Reading the surface of a DUF6634 family protein

Tyr47 of the target is the residue to find first. It sits in a short loop with Gly46 and Cys48, between strand residues Arg45 and Phe49, and its side chain offers both an aromatic ring and a polar hydroxyl. The protein that carries it is a DUF6634 family protein from Rhizobium, and the binder discussed here is a minibinder of 92 residues. Every structure and every effect on binding reported here is computed, the effects coming from a computational score of the interface and not from an experiment.

The target chain reads: MNKFQWIDNVATERLLKDIRKANRGEFDASALADAPLLEHAKIIRGYCFALSGVVTGHPRLEDDKEILTSQLFWMDEELGICRSMNRWYRLARPNIKGH

The starting binder reads: SIVKKIEKQIRKLLKKLKKAISNPKKIKKISKKIRKKLIKLAKTSNDGELFQSALMIVFKLLLSEKAEGNKDLIELFNTAYSIIAEKQGLGY

Computed backbone of the complex, before any changes:
């Protein structure tokens, strides 16, 4: 009996490639354009660091669903993007009066 | 306890792994030891910081030029991530 579902090496290698590029300030414009949007994103500390929030444009979920992302590997709040194990997310800016 | 003893052993091995980054034979040996111990703790340890530390240390090593593409580190990364995902859920 397999106690763990091993992730695909392709997913891990893709993550590493994305983060190396991001560390150089390089991003795939088409990947970011397709990235779902998280509103009210909050960092959640459990067994890993993840974001909770309300999502729009997720490939598997209806809009306006509250979600918890997979493990967070990269985040830039000023650029408004982050990378979980599964995908990029765009981060909505807080709804602040006068901005 | 036996769990806490193994947790301490994993933390020491992670420090050794970081120091061994330029030596593929040491990476292989140390990574296999860490992986076996992580699997042993997968269902019994509630030390989330341990699993998170293992994941992120290995992730940082894999980002370095010296260990880029190292198959033993990728396997260790996948093990640590799979344990975390099993405890917290895969997420989206």
């Amino acid at each position: 009996m397999n106690k763990f579902q091993w992730i695909d090496n392709v997913a891990t290698e893709r993550l590493l490639k994305d983060i190396r590029k991001a560390n150089r300030g390089e991003f795939d414009a088409s990947a970011l354009a397709d990235a779902p949007l998280l509103e009210h994103a909050k960092i959640i500390r459990g067994y890993c660091f993840a974001l909770s929030g309300v999502v729009t444009g997720h490939p598997r979920l209806e809009d306006d669903k509250e979600i918890l992302t997979s493990q967070l590997f990269w985040m830039d709040e000023e650029l408004g993007i982050c990378r979980s194990m599964n995908r990029w997310y765009r981060l909505a800016r807080p709804n602040i009066k006068g901005h | 306890s036996i769990v806490k003893k193994i947790e301490k052993q994993i933390r020491k091995l992670l420090k050794k792994l970081k120091k061994a980054i330029s030596n593929p034979k040491k990476i292989k040996k140390i990574s296999k030891k860490i992986r076996k111990k992580l699997i042993k703790l997968a269902k019994t340890s509630n030390d989330g910081e341990l699993f998170q530390s293992a994941l992120m240390i290995v992730f940082k090593l894999l980002l370095s030029e010296k260990a880029e593409g190292n198959k033993d580190l990728i396997e260790l990364f996948n093990t640590a991530y799979s344990i975390i995902a099993e405890k917290q859920g895969l997420g989206y």

In the starting model, the binder's helices 3 and 4 do most of the work. Around the target's Tyr47, the binder's Asn46 forms a hydrogen bond, Ile84 and Lys87 lie close, and Gln88 hydrogen-bonds to the backbone of Tyr47 and Cys48. Further along is a greasy patch made by the target's Leu15, Leu16, Ile19 and Phe73, which is covered by the binder's Leu55, Met56, Phe59, Leu62, Leu63 and Phe77. At the target's N-terminal end, the binder's Asn78 hydrogen-bonds to Asn9 and Thr12, and Ser82 to the backbone of Gln5. The binder's C-terminal Tyr92 settles among His58, Leu61 and Ile67.

The first mutant, p.Glu68Arg/p.Phe77Ile, scores below the starting design, so neither mutation was kept. Glu68, in the loop before helix 4, had lain against the target's Arg20; arginine stayed there but set two positive charges close together. Phe77, in helix 4, had covered Thr12, Phe73 and Met85, whereas isoleucine only grazed Thr12. Like charges and a lost aromatic ring could each have contributed, and the pair cannot be separated.

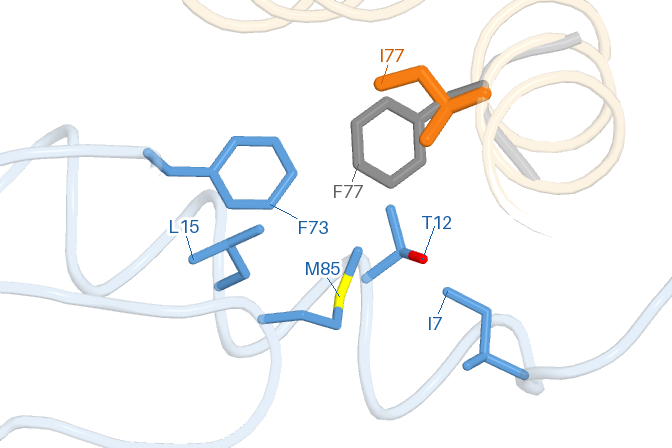
Binder mutation p.Phe77Ile near the target's Ile7, Thr12, Leu15, Phe73 and Met85, with the old side chain gray, the new one orange and the target's residues blue. The close-ups each come from a single predicted structure, whose polar contacts are dashed; the text goes by what most predictions agree on, which may be fewer bonds.

The next mutant, p.Leu55Met, is predicted to be tolerated, scoring level with the best design so far, and it was not carried forward. Leu55 is in helix 3, where it touched the target's Gln71 and Phe73. Methionine kept the contact with Gln71 but not the one with Phe73. One flexible, nonpolar side chain had replaced another, which probably explains why so little changed.

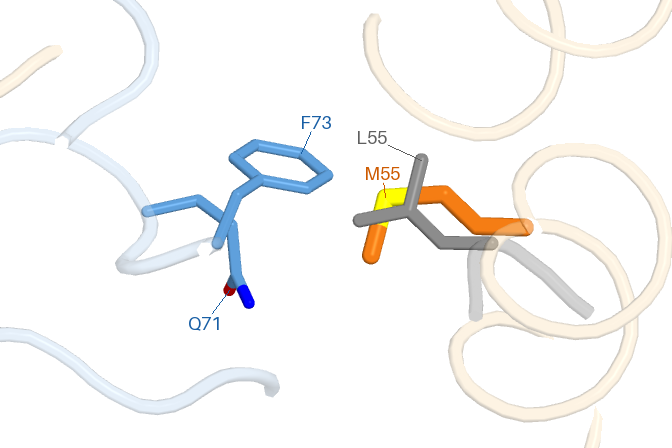
Binder mutation p.Leu55Met near the target's Gln71 and Phe73.

With p.Gly91Pro, the modelled interface neither improves nor deteriorates, and glycine stayed. Gly91 lies in the C-terminal tail, where it skimmed Leu68, Thr69, Ser70 and Asn86 of the target. Proline reached Trp6 and its backbone hydrogen-bonded to Asn86, but the neighboring Tyr92 gave up its contacts with His58 and Ile67 and a backbone hydrogen bond to Leu68. The gains and losses may roughly cancel.

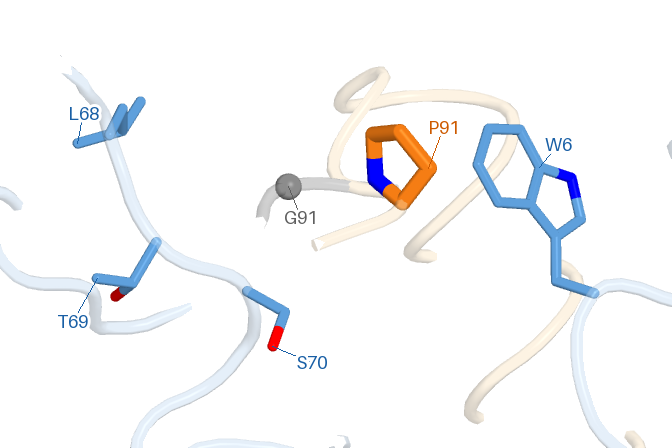
Binder mutation p.Gly91Pro near the target's Trp6, Leu68, Thr69 and Ser70.

The mutant p.Leu62His is computed to be neutral against the best design so far, and leucine was retained. This helix 3 residue rested against the target's Leu16, and its backbone hydrogen-bonded to Arg20. Histidine did both as well. Its ring is more polar than leucine's side chain but still large enough to cover Leu16, a plausible reason for the tie.

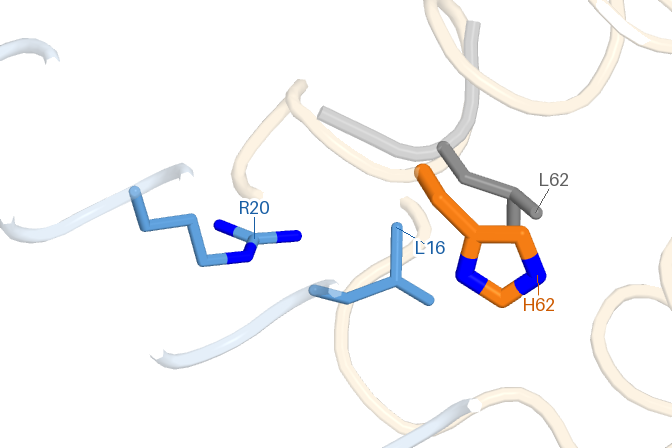
Binder mutation p.Leu62His near the target's Leu16 and Arg20.

Next came p.Glu86Ala, which scores neither clearly above nor clearly below the best design so far and was not adopted. Glu86, in helix 4, had leaned on the target's Phe4; alanine, being much shorter, kept no lasting contact there. Since a charged carboxylate gains little from a phenylalanine ring, its removal was probably cheap.

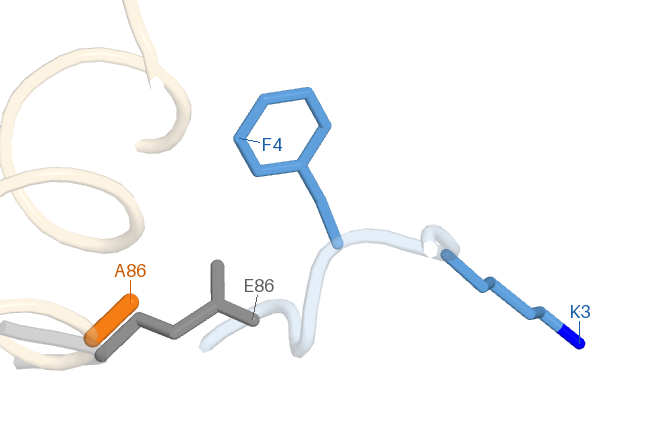
Binder mutation p.Glu86Ala near the target's Lys3 and Phe4.

The mutant p.Ile84Tyr is predicted to destabilize the complex, so isoleucine remained. Ile84 is in helix 4, facing the target's Tyr47 and Cys48, and tyrosine touched the same two residues. Around it, however, Lys87 lost its contact with Tyr47, and Gln88 lost its hydrogen bond to the Tyr47 backbone. The larger ring may crowd its neighbors, although several other binder residues did move closer to Tyr47.

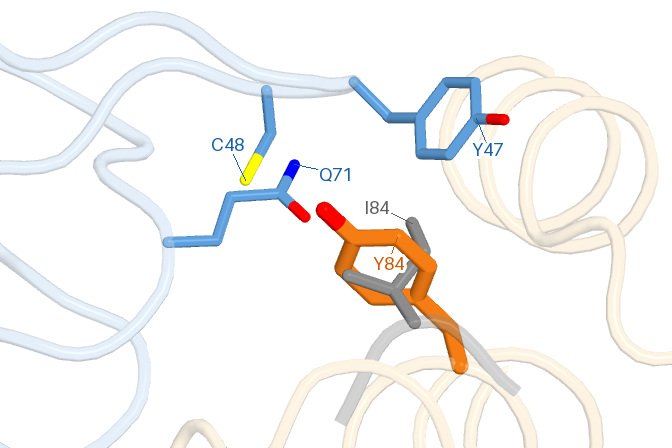
Binder mutation p.Ile84Tyr near the target's Tyr47, Cys48 and Gln71.

At position 86 again, p.Glu86Gln is also predicted to be tolerated without any clear gain, and glutamate was kept. Glutamine lay against the target's Phe4 just as glutamate did. The side chain is nearly the same size and differs mainly in having no charge, so charge seems to matter little at this spot.

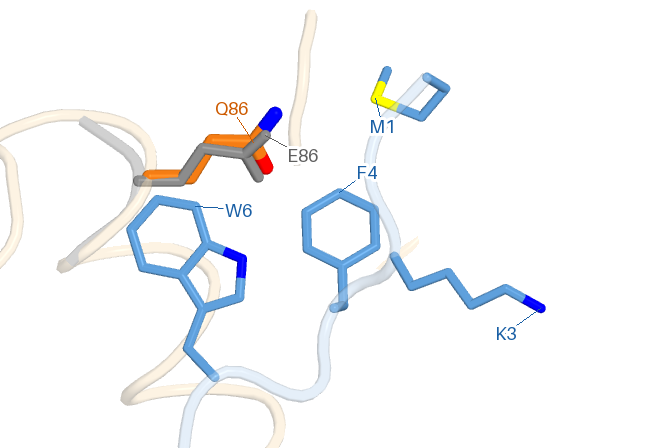
Binder mutation p.Glu86Gln near the target's Met1, Lys3, Phe4 and Trp6.

The mutant p.Gly48Ala scores above the best design so far, and Ala48 was carried forward. Residue 48 is in helix 3. Glycine, with no side chain, only skimmed the target's Tyr47, while alanine made a proper contact with it. The likely benefit is the added methyl group, small enough to fit beside the tyrosine and nonpolar enough to suit its ring.

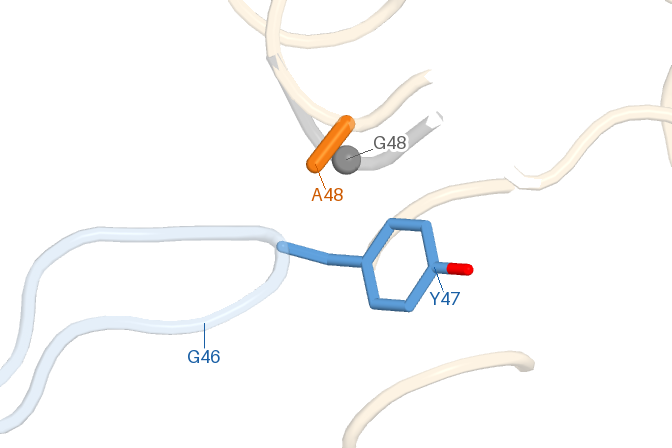
Binder mutation p.Gly48Ala near the target's Gly46 and Tyr47.

Tested on the Ala48 design, p.Asn78Pro/p.Gly91Pro is computed to leave binding about where it was, and neither proline was kept. In helix 4, Asn78 had touched the target's Ile7 and hydrogen-bonded to Asn9 and Thr12. Proline touched Ile7 and Asp8 but made neither hydrogen bond. Pro91 again reached Trp6 and bonded through its backbone to Asn86. Losing two hydrogen bonds would be expected to cost something, and the contacts do not clearly show what made up for it.

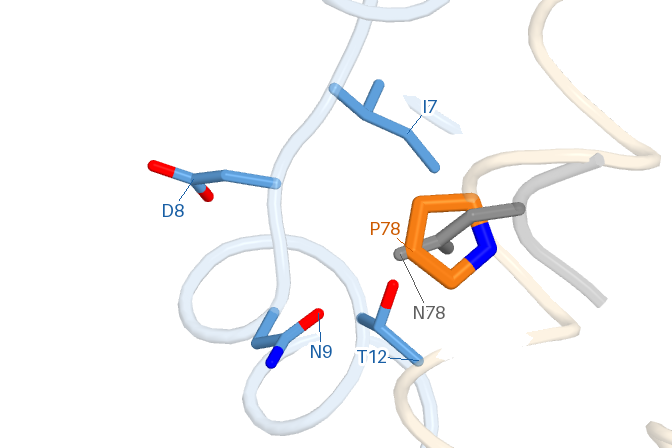
Binder mutation p.Asn78Pro near the target's Ile7, Asp8, Asn9 and Thr12.

The mutant p.Gln52Ile is predicted to be strongly damaging, and glutamine stayed. From helix 3, Gln52 had come only lightly near the target's Tyr47, Cys48 and Phe49. Isoleucine made fuller contact with Tyr47 and Cys48, yet the hydrogen bond between the binder's Asn46 and Tyr47 disappeared. More contact did not mean a better score here. A plausible reason is that isoleucine, unlike glutamine, has no polar group to offer this partly polar corner.

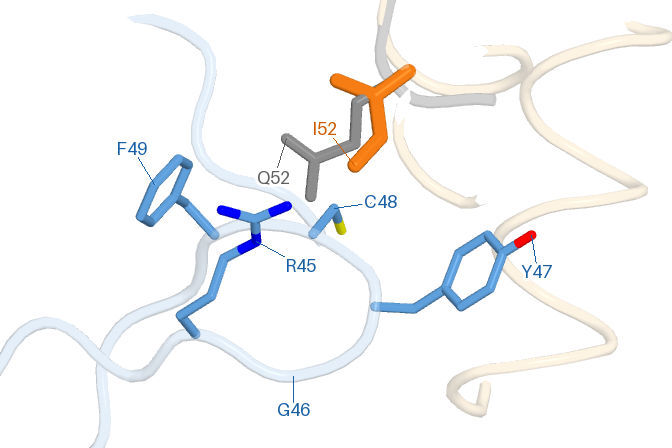
Binder mutation p.Gln52Ile near the target's Arg45, Gly46, Tyr47, Cys48 and Phe49.

With p.Ala48Val/p.Phe77Tyr, the modelled interface deteriorates, and both mutations were dropped. Val48 still touched the target's Tyr47, as alanine did, but Asn46 lost its hydrogen bond to that residue. Tyr77 kept Thr12 and Met85 but no longer covered Phe73, and Leu55 also came away from Phe73. Extra bulk at 48 and an added hydroxyl at 77 are both possible causes, and the result cannot tell them apart.

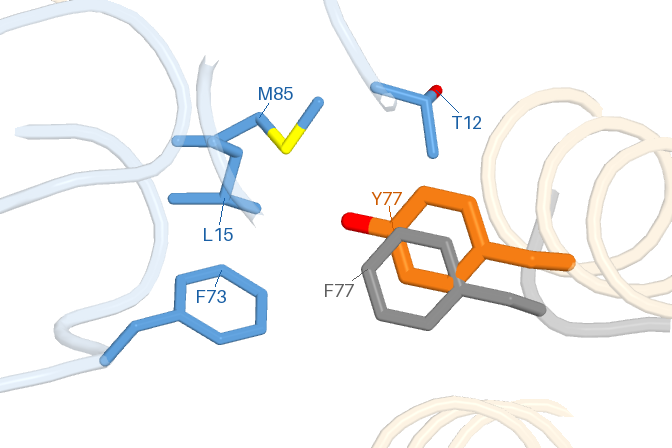
Binder mutation p.Phe77Tyr near the target's Thr12, Leu15, Phe73 and Met85.

The mutant p.Phe77Gln/p.Gln88Tyr scores far below the best design so far, so Phe77 and Gln88 both stayed. Gln77 merely brushed the target's Thr12, Leu15 and Phe73. At the far end of helix 4, Tyr88 still lay against Tyr47 but lost the hydrogen bonds that Gln88 had made to the backbone of Tyr47 and Cys48. One greasy contact and one polar contact were weakened together, which may explain the size of the drop, though not how it divides between them.

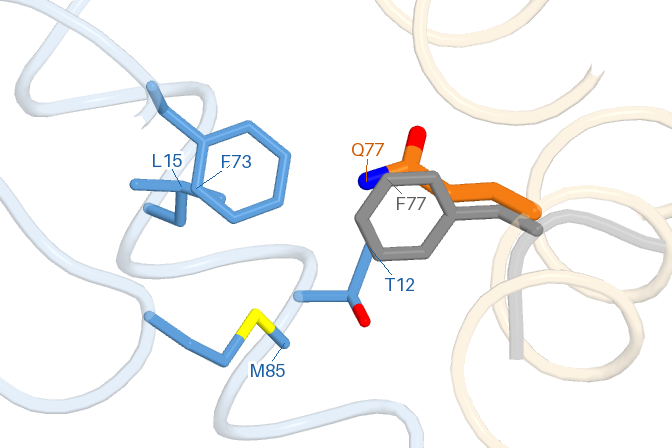
Binder mutation p.Phe77Gln near the target's Thr12, Leu15, Phe73 and Met85.

The mutant p.Arg11Lys/p.Glu86Ala is computed to be favorable, and both mutations were carried forward. Residue 11 is in helix 1 and made no lasting contact with the target, either as arginine or as lysine. Glu86 had only grazed Phe4 in this version of the design, whereas Ala86 sat against it. Small and nonpolar, alanine may suit the ring, but the same change alone made no clear difference in the starting design. The gain therefore belongs to the pair in this setting.

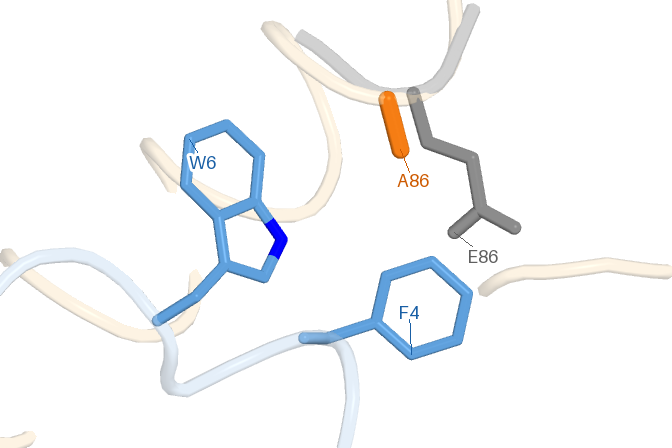
Binder mutation p.Glu86Ala near the target's Phe4 and Trp6.

In the mutant p.Ile39Val/p.Ser82Phe, binding is predicted to be essentially unchanged, and neither mutation was kept. Ile39, in helix 2, had touched the target's Met1, a contact the shorter valine did not hold. Ser82, in helix 4, had hydrogen-bonded to the backbone of Phe4 and lain near Phe4 and Trp6; phenylalanine kept only the contact with Phe4. Greasy contact may have made up for the lost hydrogen bond, but the pairing leaves that uncertain.

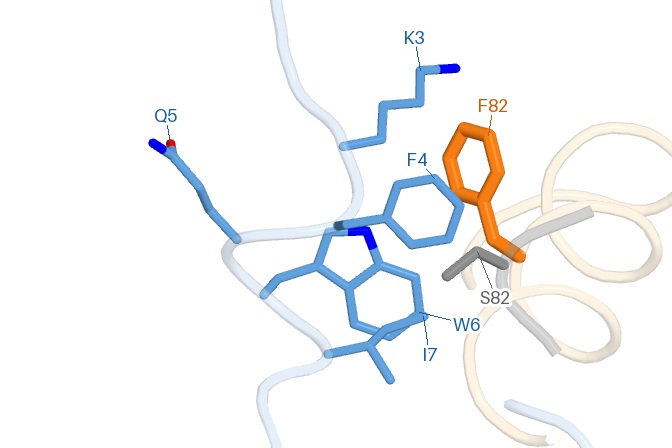
Binder mutation p.Ser82Phe near the target's Lys3, Phe4, Gln5, Trp6 and Ile7.

Returning position 48 to glycine, p.Ala48Gly is predicted to be severely damaging, and alanine stayed. Without the methyl group, residue 48 again only skimmed the target's Tyr47. Asn46 lost its hydrogen bond to Tyr47, and Gln52 lost its hydrogen bonds to the Tyr47 backbone and to Gln71. This single change supports the view that the small methyl group is worth having beside Tyr47.

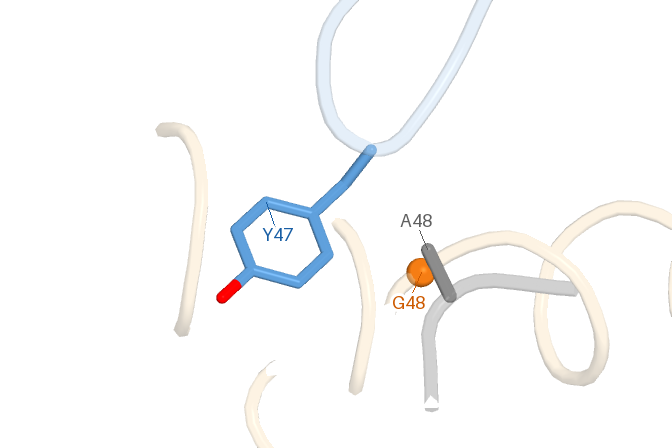
Binder mutation p.Ala48Gly near the target's Tyr47.

The mutant p.Glu75Gln scores on a par with the best design so far, and glutamate was kept. Residue 75 is in helix 4 but made no lasting contact with the target in either form. Removing a charge there would be expected to matter little to the interface, and so it appears.

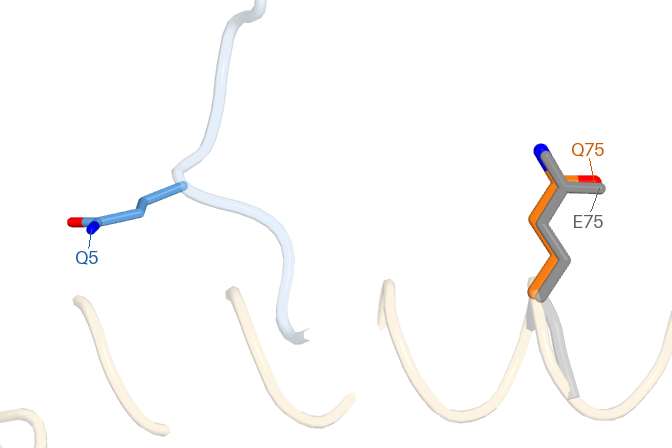
Binder mutation p.Glu75Gln near the target's Gln5.

The mutant p.Leu55Glu is predicted to stabilize the complex, and Glu55 was carried forward. In the best design so far, Leu55 had touched only Phe73 of the target. Glutamate kept that contact and added a hydrogen bond to Gln71, while Gln52 gave up its own bond to Gln71. The probable advantage is a polar group that can pair with Gln71, something neither leucine nor the earlier methionine could provide.

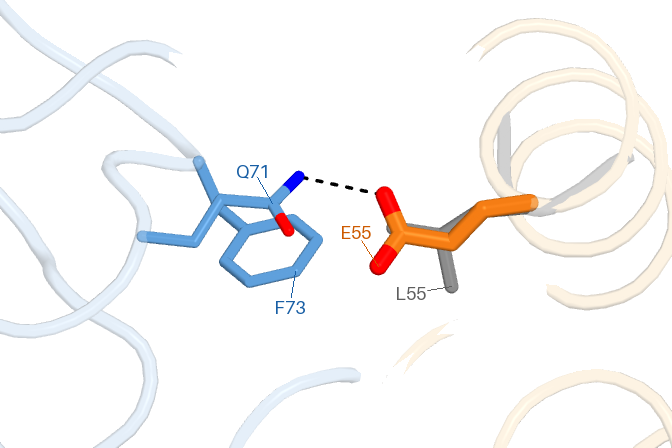
Binder mutation p.Leu55Glu near the target's Gln71 and Phe73.

The mutant p.Val58Thr is computed to be neither better nor worse than the best design so far, and valine remained. Residue 58, in helix 3, had no partner on the target in either form. Valine and threonine are close in size, so a quiet result is unsurprising. Elsewhere, Asn46 and Gln88 lost contact with Tyr47, while Gln88 regained Cys48.

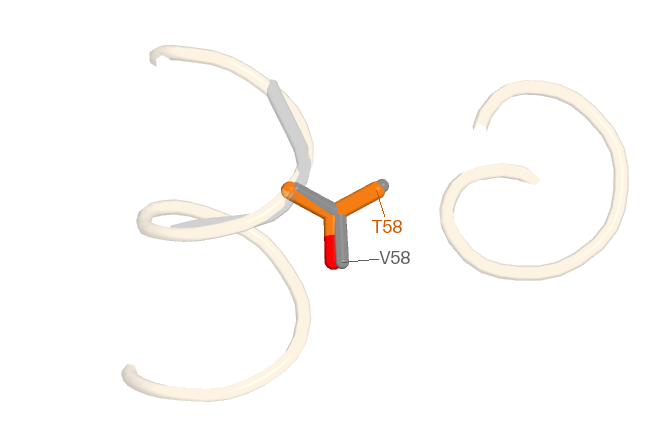
Binder mutation p.Val58Thr, with no target residue close enough to be drawn.

That was the final mutant, and the overall best is the design carrying p.Arg11Lys/p.Gly48Ala/p.Leu55Glu/p.Glu86Ala. It scores far above the starting design, and its interface is modelled with confidence. Ala48 lies against the target's Tyr47, Glu55 hydrogen-bonds to Gln71 while touching Phe73, Ala86 sits on Phe4, and Gln52 now hydrogen-bonds to Arg45.

The best binder reads: SIVKKIEKQIKKLLKKLKKAISNPKKIKKISKKIRKKLIKLAKTSNDAELFQSAEMIVFKLLLSEKAEGNKDLIELFNTAYSIIAAKQGLGY

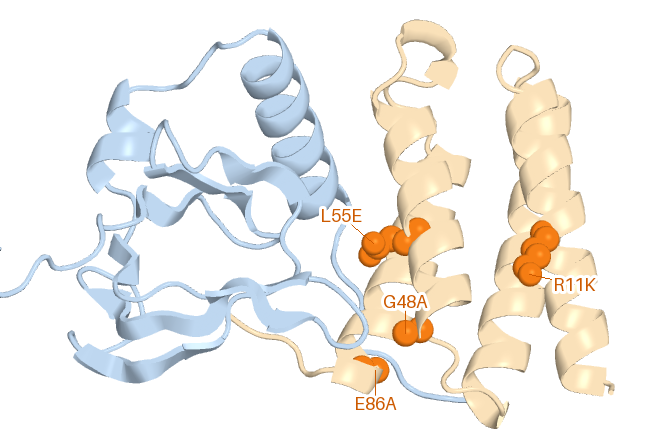
The whole final complex, with the target pale blue, the binder pale orange and the side chains that differ from the start shown as orange spheres.

What does this target want from a binder? Around its Tyr47 and Cys48, the predictions favor a small side chain and polar partners. At binder position 48, alanine is preferred to glycine; valine fared worse, but only alongside a change at 77. Position 52 should stay glutamine rather than become isoleucine, and position 84 should stay isoleucine rather than tyrosine. Gln88 makes hydrogen bonds to the backbone that look worth keeping, although its replacement was tested only together with the loss of Phe77.

Over the target's Leu15, Leu16, Ile19 and Phe73, the predictions favor broad, greasy cover. Phe59 and Leu63 provide it in the final model, though neither was varied. The predictions lean toward phenylalanine at 77: isoleucine, tyrosine and glutamine all came with lower scores, each time with a second mutation present. Position 62 accepts leucine or histidine. At the edge of this patch, position 55 favors glutamate, which can touch Phe73 and also reach Gln71.

Near the target's Arg20, a positive charge at 68 is best avoided on chemical grounds, though its only test was paired with the loss of Phe77. By Phe4, position 86 is forgiving, and alanine is a reasonable choice, with its benefit seen only alongside p.Arg11Lys. Proline at 91 was tolerated, while the results for proline at 78 and phenylalanine at 82 come from pairs and deserve caution. Positions 58 and 75 make no lasting contact with the target, and the changes tried there did little. Overall, the predictions favor matching each side chain to its neighbor over simply adding bulk: isoleucine at 52 gained contact and still scored far worse.